# Swapping side chains on a minibinder for an HNH endonuclease

The target is an HNH endonuclease from Eubacteriales.

Target sequence: MQYDPNKWPACWILELIAQDRLHEFYTSGLWLRARARALRNQHRECQRCKARGLIVTEGDRREDGSVVYLTVHHVNRVRERPDLALMEYTPGGKRNLEVLCDSCHWHEHHKAAAVKYPERW

Starting binder sequence: NSEKEEILKELKQEYEFFRNALAKLMELIEKIIEKGSADDEEEELVEITIDYIKSLLHRMSHILKRLRKSQ

Predicted complex (target, then binder):
Amino acid sequence: MQYDPNKWPACWILELIAQDRLHEFYTSGLWLRARARALRNQHRECQRCKARGLIVTEGDRREDGSVVYLTVHHVNRVRERPDLALMEYTPGGKRNLEVLCDSCHWHEHHKAAAVKYPERW
Amino acid sequence: NSEKEEILKELKQEYEFFRNALAKLMELIEKIIEKGSADDEEEELVEITIDYIKSLLHRMSHILKRLRKSQ
Repeated sequence: MQYDPNKWPACWILELIAQDRLHEFYTSGLWLRARARALRNQHRECQRCKARGLIVTEGDRREDGSVVYLTVHHVNRVRERPDLALMEYTPGGKRNLEVLCDSCHWHEHHKAAAVKYPERW
Repeated sequence: NSEKEEILKELKQEYEFFRNALAKLMELIEKIIEKGSADDEEEELVEITIDYIKSLLHRMSHILKRLRKSQ
């Protein structure tokens, strides 16, 4: 076990999962504020595109006319690592809440589905 | 048909997130109306909840475009 299941926030989130109430985490002020901080700290730019030398932000128009939107992606899944659910960075310093454009998020989602496991958006 | 069913499942999941986020926003606004004012924390929470709802609306729009193409 990589975390103490009795320590907050893990104990709270595990209880929500056990009761099929995980949606309450995603509408909690704690999550919404963590999401907002991640967006702000990452300059509302897609981090995967930035790593490739491209600046992609919400509202940009693509060549096909579609408009970019952003999501905040959990690198460590909430169901597996509820202890990290509110952390932008892990204690080891690796990014856990990653701002992604719709295209990068879709690829990550479908990559995970191809490997076996379900997703959250 | 199987692709269509998967897309509809995605839409249902996103719709549930949207419903729950909208209910949260309504609750926040109702409290502000009843109180007659909003402090800085309440204003911020409304703003970030709205931003979250916008992202959910964009996701549902994308899913609907995929559904149309699967037909």

All structures and binding effects here are computed, and none is measured.

## Round 1: E14Y

In terms of predicted binding, E14Y is a step backward from the starting design. Glu14, on the binder's first helix, only grazes target Trp121, and tyrosine merely brushes target Arg120 instead. The ring finds no real packing, and giving up an acid near an arginine may be the cost. Glu14 stays.

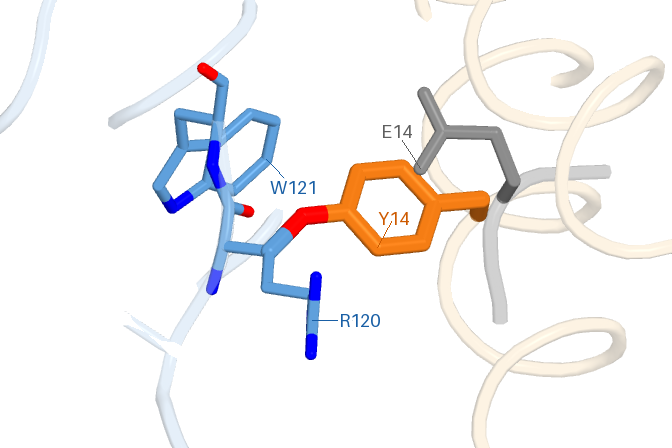
E14Y beside target Arg120 and Trp121, with the old side chain gray, the new one orange and target residues blue. Throughout, dashed lines are the polar contacts of just the one model drawn; only those that persist from model to model count as bonds in the text.

## Round 2: Y52I

Under Y52I, the modelled interface becomes much weaker. Tyr52, on the binder's second helix, lies against target Leu32 and Arg35; with isoleucine, the binder has no reliable placement. A short, branched side chain probably cannot replace the ring's broad face, so we keep the tyrosine.

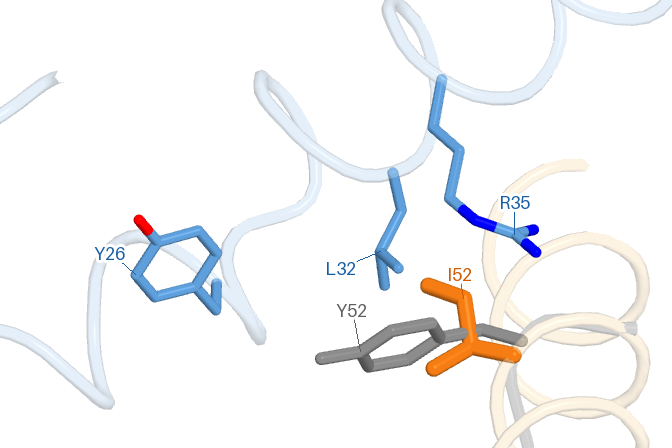
Y52I laid onto the earlier design's pose, with target Tyr26, Leu32 and Arg35.

## Round 3: R66H

With R66H, the binder is expected to bind more tightly. Arg66, late in the second helix, only skims target Trp106 and Trp121, whereas histidine settles against Trp106. A compact ring may suit that indole better than a long, flexible chain does. Binder His62 also gains a hydrogen bond to target Tyr69, while binder Thr49 leaves target Leu32. R66H enters the working design.

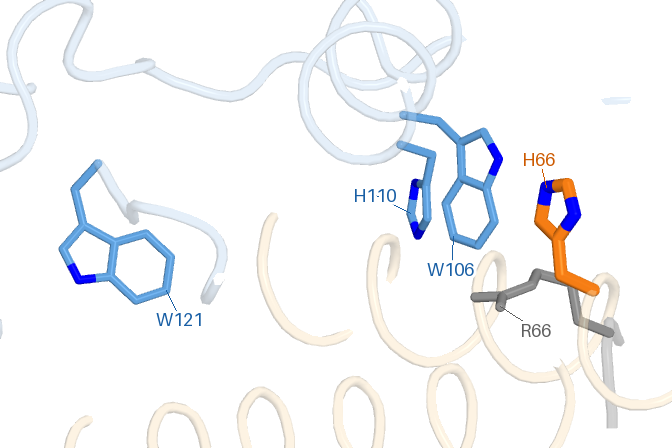
R66H with target Trp106, His110 and Trp121.

## Round 4: Y52F

Y52F likely makes a poorer binder than the working design. Phenylalanine rests on target Leu32 and Arg35 just as tyrosine does, so the packing doesn't explain the drop. Since only the hydroxyl is missing, I infer that it contributes something, although the ring alone fares better than isoleucine. Tyr52 stays.

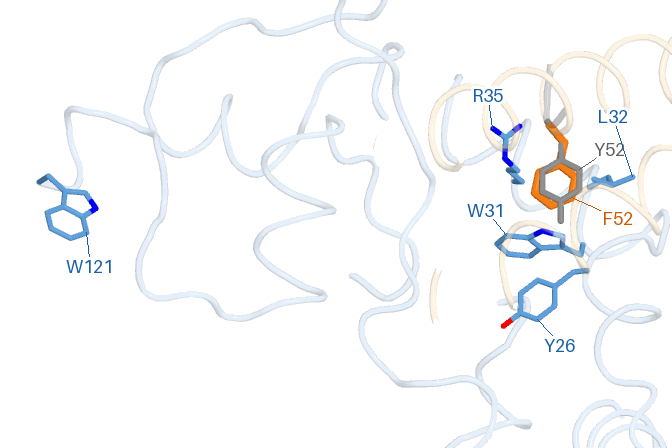
Y52F among target Tyr26, Trp31, Leu32, Arg35 and Trp121.

## Round 5: R59H

For R59H, the prediction is that binding stays about flat. Arg59, on the second helix, leans on target Tyr69 and hydrogen-bonds to Thr71, but sits near the like charge of target Arg120. Histidine keeps Tyr69, loses the hydrogen bond, escapes the repulsion and touches target His105. These changes plausibly cancel, and the swap is not carried forward.

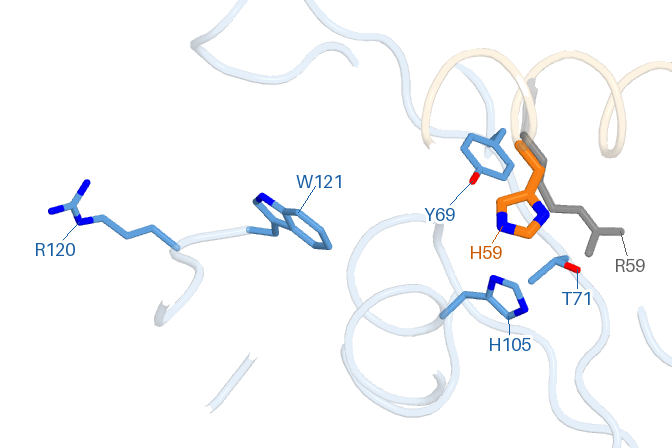
R59H with target Tyr69, Thr71, His105, Arg120 and Trp121.

## Round 6: I48E

In the model, I48E appears to impair binding. Ile48, on the second helix, nestles against Leu32, Arg33 and Ala36 of a target helix. Glutamate still touches the latter two and forms a salt bridge with Arg33, but loses Leu32. Binder His62 also meets target Asp102. The ion pair seems poor compensation for the lost hydrophobic cover, so Ile48 remains.

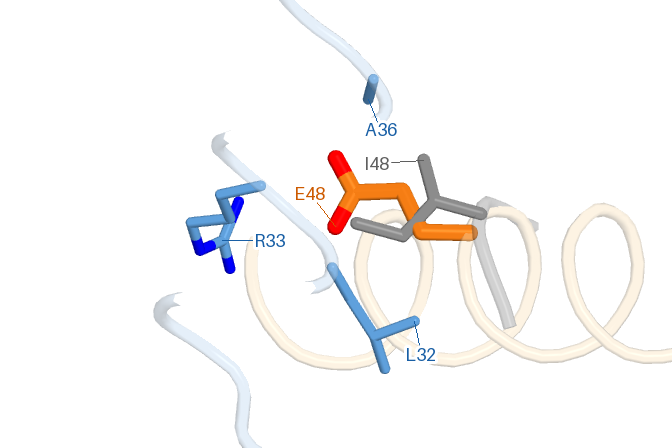
I48E against target Leu32, Arg33 and Ala36.

## Round 7: E6I

E6I is neither a gain nor a loss in predicted binding. Glu6, near the binder's N-terminus, has no lasting partner on the target. Isoleucine reaches target Val115, while binder His62 loses its hydrogen bond to target Tyr69. A small hydrophobic contact this far out may be worth little, and the working design is unchanged.

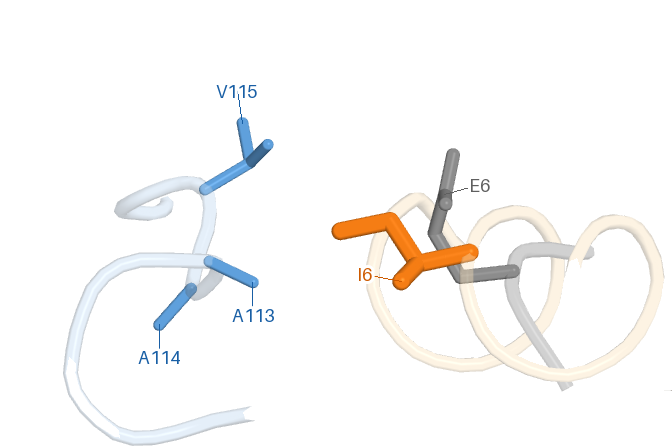
E6I near target Ala113, Ala114 and Val115.

## Round 8: E41L

Under E41L, the computed interface is about as strong as before. Glu41, early in the second helix, forms a salt bridge with target Arg33 in the starting design but hardly reaches it in the working design. Leucine makes no consistent contact, so there seems little to lose or gain. We leave Glu41 in place.

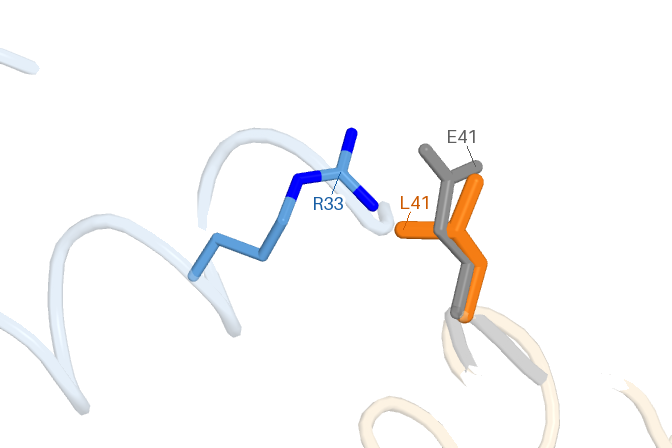
E41L near target Arg33.

## Round 9: E14D

With E14D, we expect the binder to bind less tightly. In this comparison, Glu14 lies along target Arg120 and forms a salt bridge with it. Aspartate, one methylene shorter, loses steady contact with the target. Elsewhere, binder Ile7 meets target Trp106, and the bond from binder His62 to target Tyr69 goes. Taken with the tyrosine result, this suggests the position needs both charge and reach. Glu14 stays.

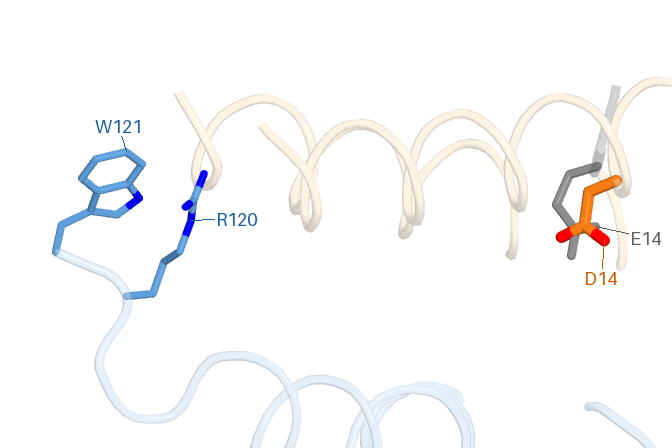
E14D with target Arg120 and Trp121.

## Round 10: I63F

I63F is likely a poorer binder than the working design. Ile63, on the second helix, scarcely meets target Trp106, while phenylalanine packs against it, as binder Ile7 now does too. Binder His62 loses its bond to target Tyr69, but that also happens with E6I at no evident cost. The contacts don't account for this decline, and the swap is dropped.

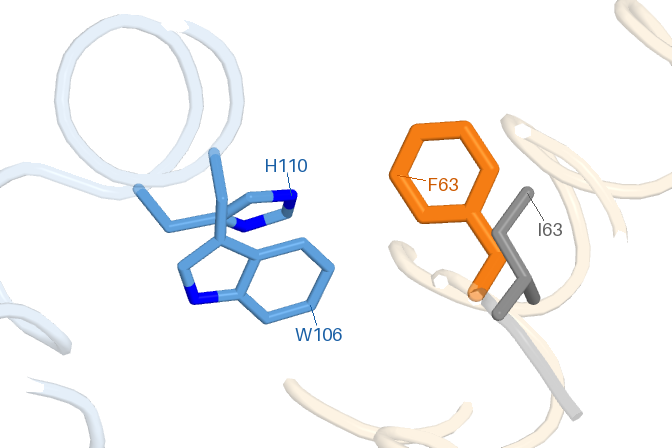
I63F beside target Trp106 and His110.

## Round 11: K24N

The computed call for K24N is that binding goes down. Lys24, on the first helix, hydrogen-bonds to the backbone of target Thr27 and rests against that residue. Asparagine keeps the bond but not the packing. Binder Thr49 regains target Leu32, and binder Tyr52 bonds to the backbone of target Tyr26, yet neither makes up the difference. Lysine's long aliphatic stem probably matters, and we keep it.

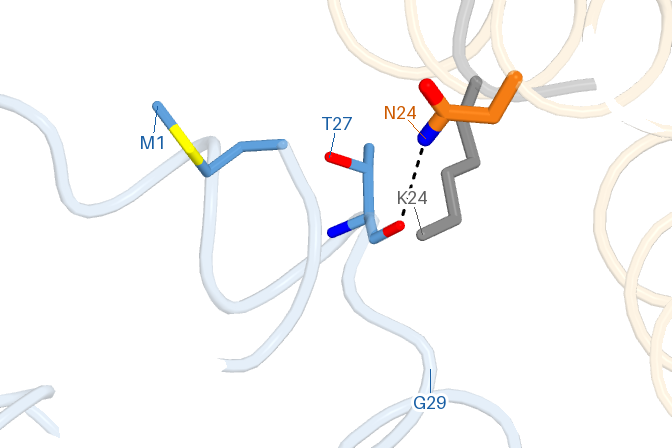
K24N with target Met1, Thr27 and Gly29.

## Round 12: Y52E

Y52E, as modelled, appears to impair binding severely. Like tyrosine, glutamate touches target Leu32 and Arg35, and it adds salt bridges to Arg35 and Arg120. Binder Glu14 picks up target Trp121, while binder His62 loses its bond to target Tyr69. Both non-aromatic replacements do much worse than phenylalanine, which argues that the ring matters more than charge pairing. Tyr52 is retained.

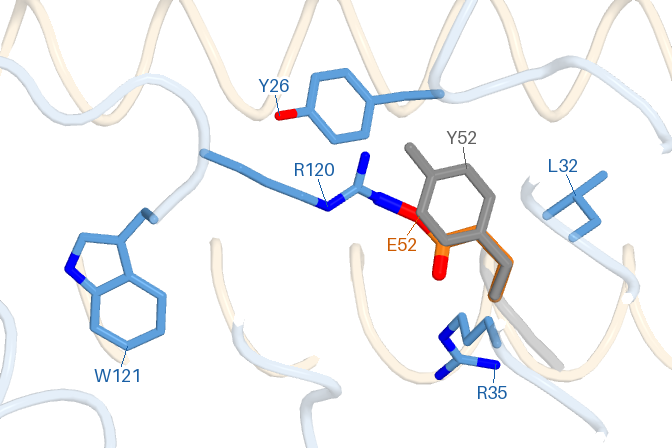
Y52E among target Tyr26, Leu32, Arg35, Arg120 and Trp121.

## Round 13: N20Q

For predicted binding, N20Q is a step back from the working design. Asn20, on the first helix, sits against target His23, and glutamine does the same. The extra methylene may add flexibility for no return, but the contacts themselves offer no explanation. Asn20 stays.

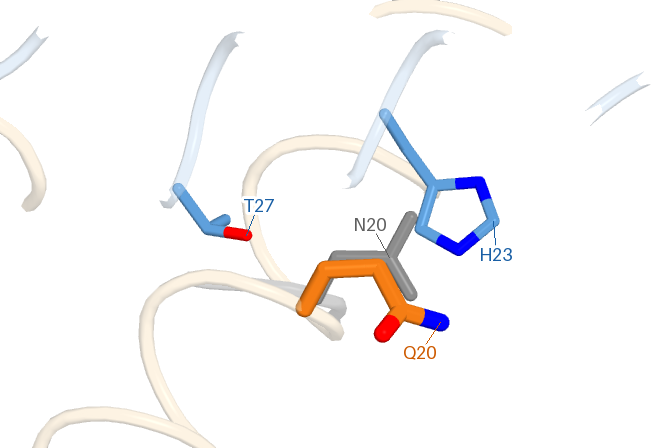
N20Q beside target His23 and Thr27.

## Round 14: A21L

Under A21L, the interface is predicted to become stronger. Ala21, on the first helix, is almost out of reach of target Thr27. Leucine packs against both Thr27 and Leu32, probably filling spare room beside the hydrophobic patch that binder Ile48 and Tyr52 already cover.

Further along, binder Gln13 and Glu14 close onto target Trp121, with Glu14 hydrogen-bonding to it. In exchange, binder Asn20 leaves target His23, binder Asp51 loses its salt bridge to target Arg35, and binder His62 loses its bond to target Tyr69. A21L joins R66H in the working design.

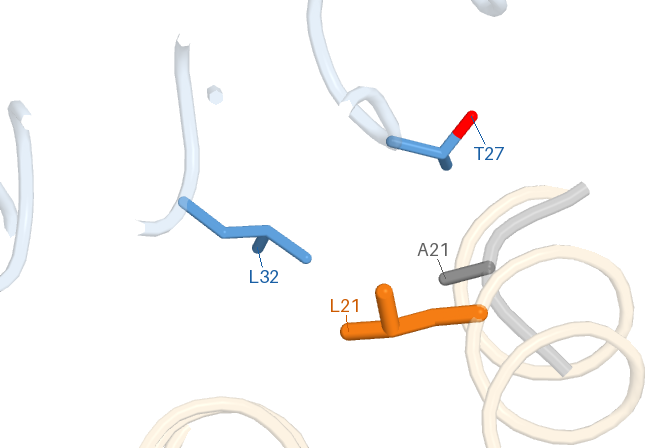
A21L against target Thr27 and Leu32.

## Round 15: S55D

With S55D, the binder is expected to hold less tightly. Ser55, midway along the second helix, hydrogen-bonds to target Glu58 and the backbone of Leu70. Aspartate trades these for a salt bridge with target Arg35 and a hydrogen bond and packing with Thr71. On the first helix, Glu14 and Phe17 let go of target Trp121, Glu14 shifts toward target Glu119 and Arg120, and Glu10 bonds to target His110. Replacing a small hydrogen-bond donor with an acid next to target Glu58 probably disturbs the fit, so Ser55 stays.

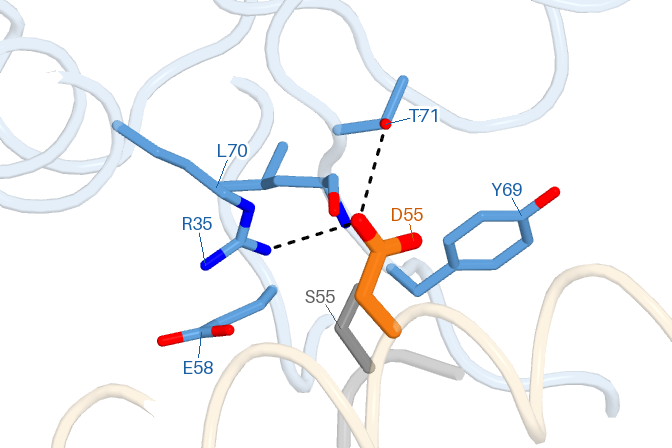
S55D with target Arg35, Glu58, Tyr69, Leu70 and Thr71.

## Round 16: F17V

F17V likely gives a poorer binder than the working design. Phe17, on the first helix, spans target Tyr26, Thr27 and Trp121, whereas valine touches His23 and Tyr26, and the binder shifts. Binder Glu10, Asn20 and Asp51 pick up target His110, His23 and Arg35, respectively, but binder Gln13 and Glu14 lose Trp121. The large ring seems to tie the target's helix to its C-terminal tryptophan, and we keep it.

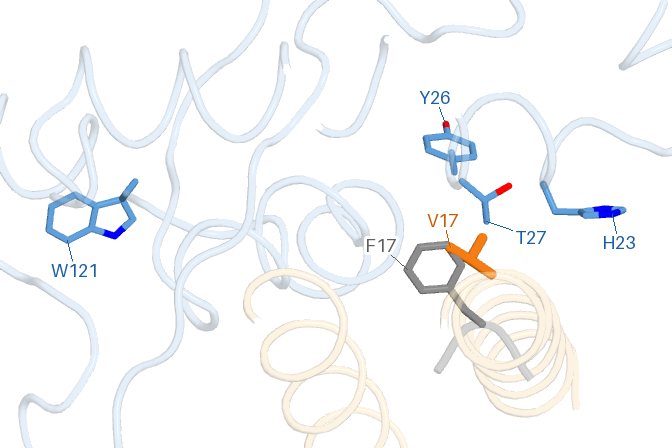
F17V among target His23, Tyr26, Thr27 and Trp121.

## The final design

The best design comes from round 14 and carries R66H and A21L. Its interface is confidently modelled, and it is predicted to bind far better than the starting design.

Final binder sequence: NSEKEEILKELKQEYEFFRNLLAKLMELIEKIIEKGSADDEEEELVEITIDYIKSLLHRMSHILKHLRKSQ

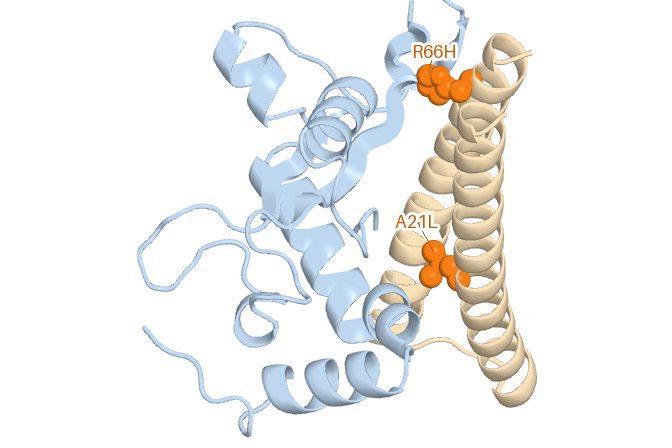
The final complex, with the target pale blue, the binder pale orange and side chains that differ from the start as orange spheres.

## What this target wants from a binder

The predictions favor hydrophobic cover over target Tyr26, Thr27 and Leu32. On the binder, that means a large ring at 17, leucine rather than alanine at 21, and a nonpolar side chain at 48, supported by Leu45 and the long stem of Lys24. Position 52 is the most sensitive of those tested and prefers tyrosine, which in the final model also hydrogen-bonds to the backbone of target Trp121.

Around this core, the models favor polar side chains of the appropriate length: glutamate at binder position 14 for the target's Arg120 and Trp121, asparagine at 20, and serine at 55 for target Glu58 and Leu70. Binder His58, Arg59 and His62 gather on target Tyr69, with histidine tolerated at 59. Histidine is preferred to arginine at 66, although its contact with target Trp106 is not evident in the final model. The swaps tried at binder positions 6 and 41 make little difference.

The main thing to avoid is chasing the target's arginines with new acids: at binder positions 48, 52 and 55, each gains a salt bridge yet lowers predicted binding. Shrinking the rings at 17 or 52 is also disfavored, as is adding one at 14 or 63.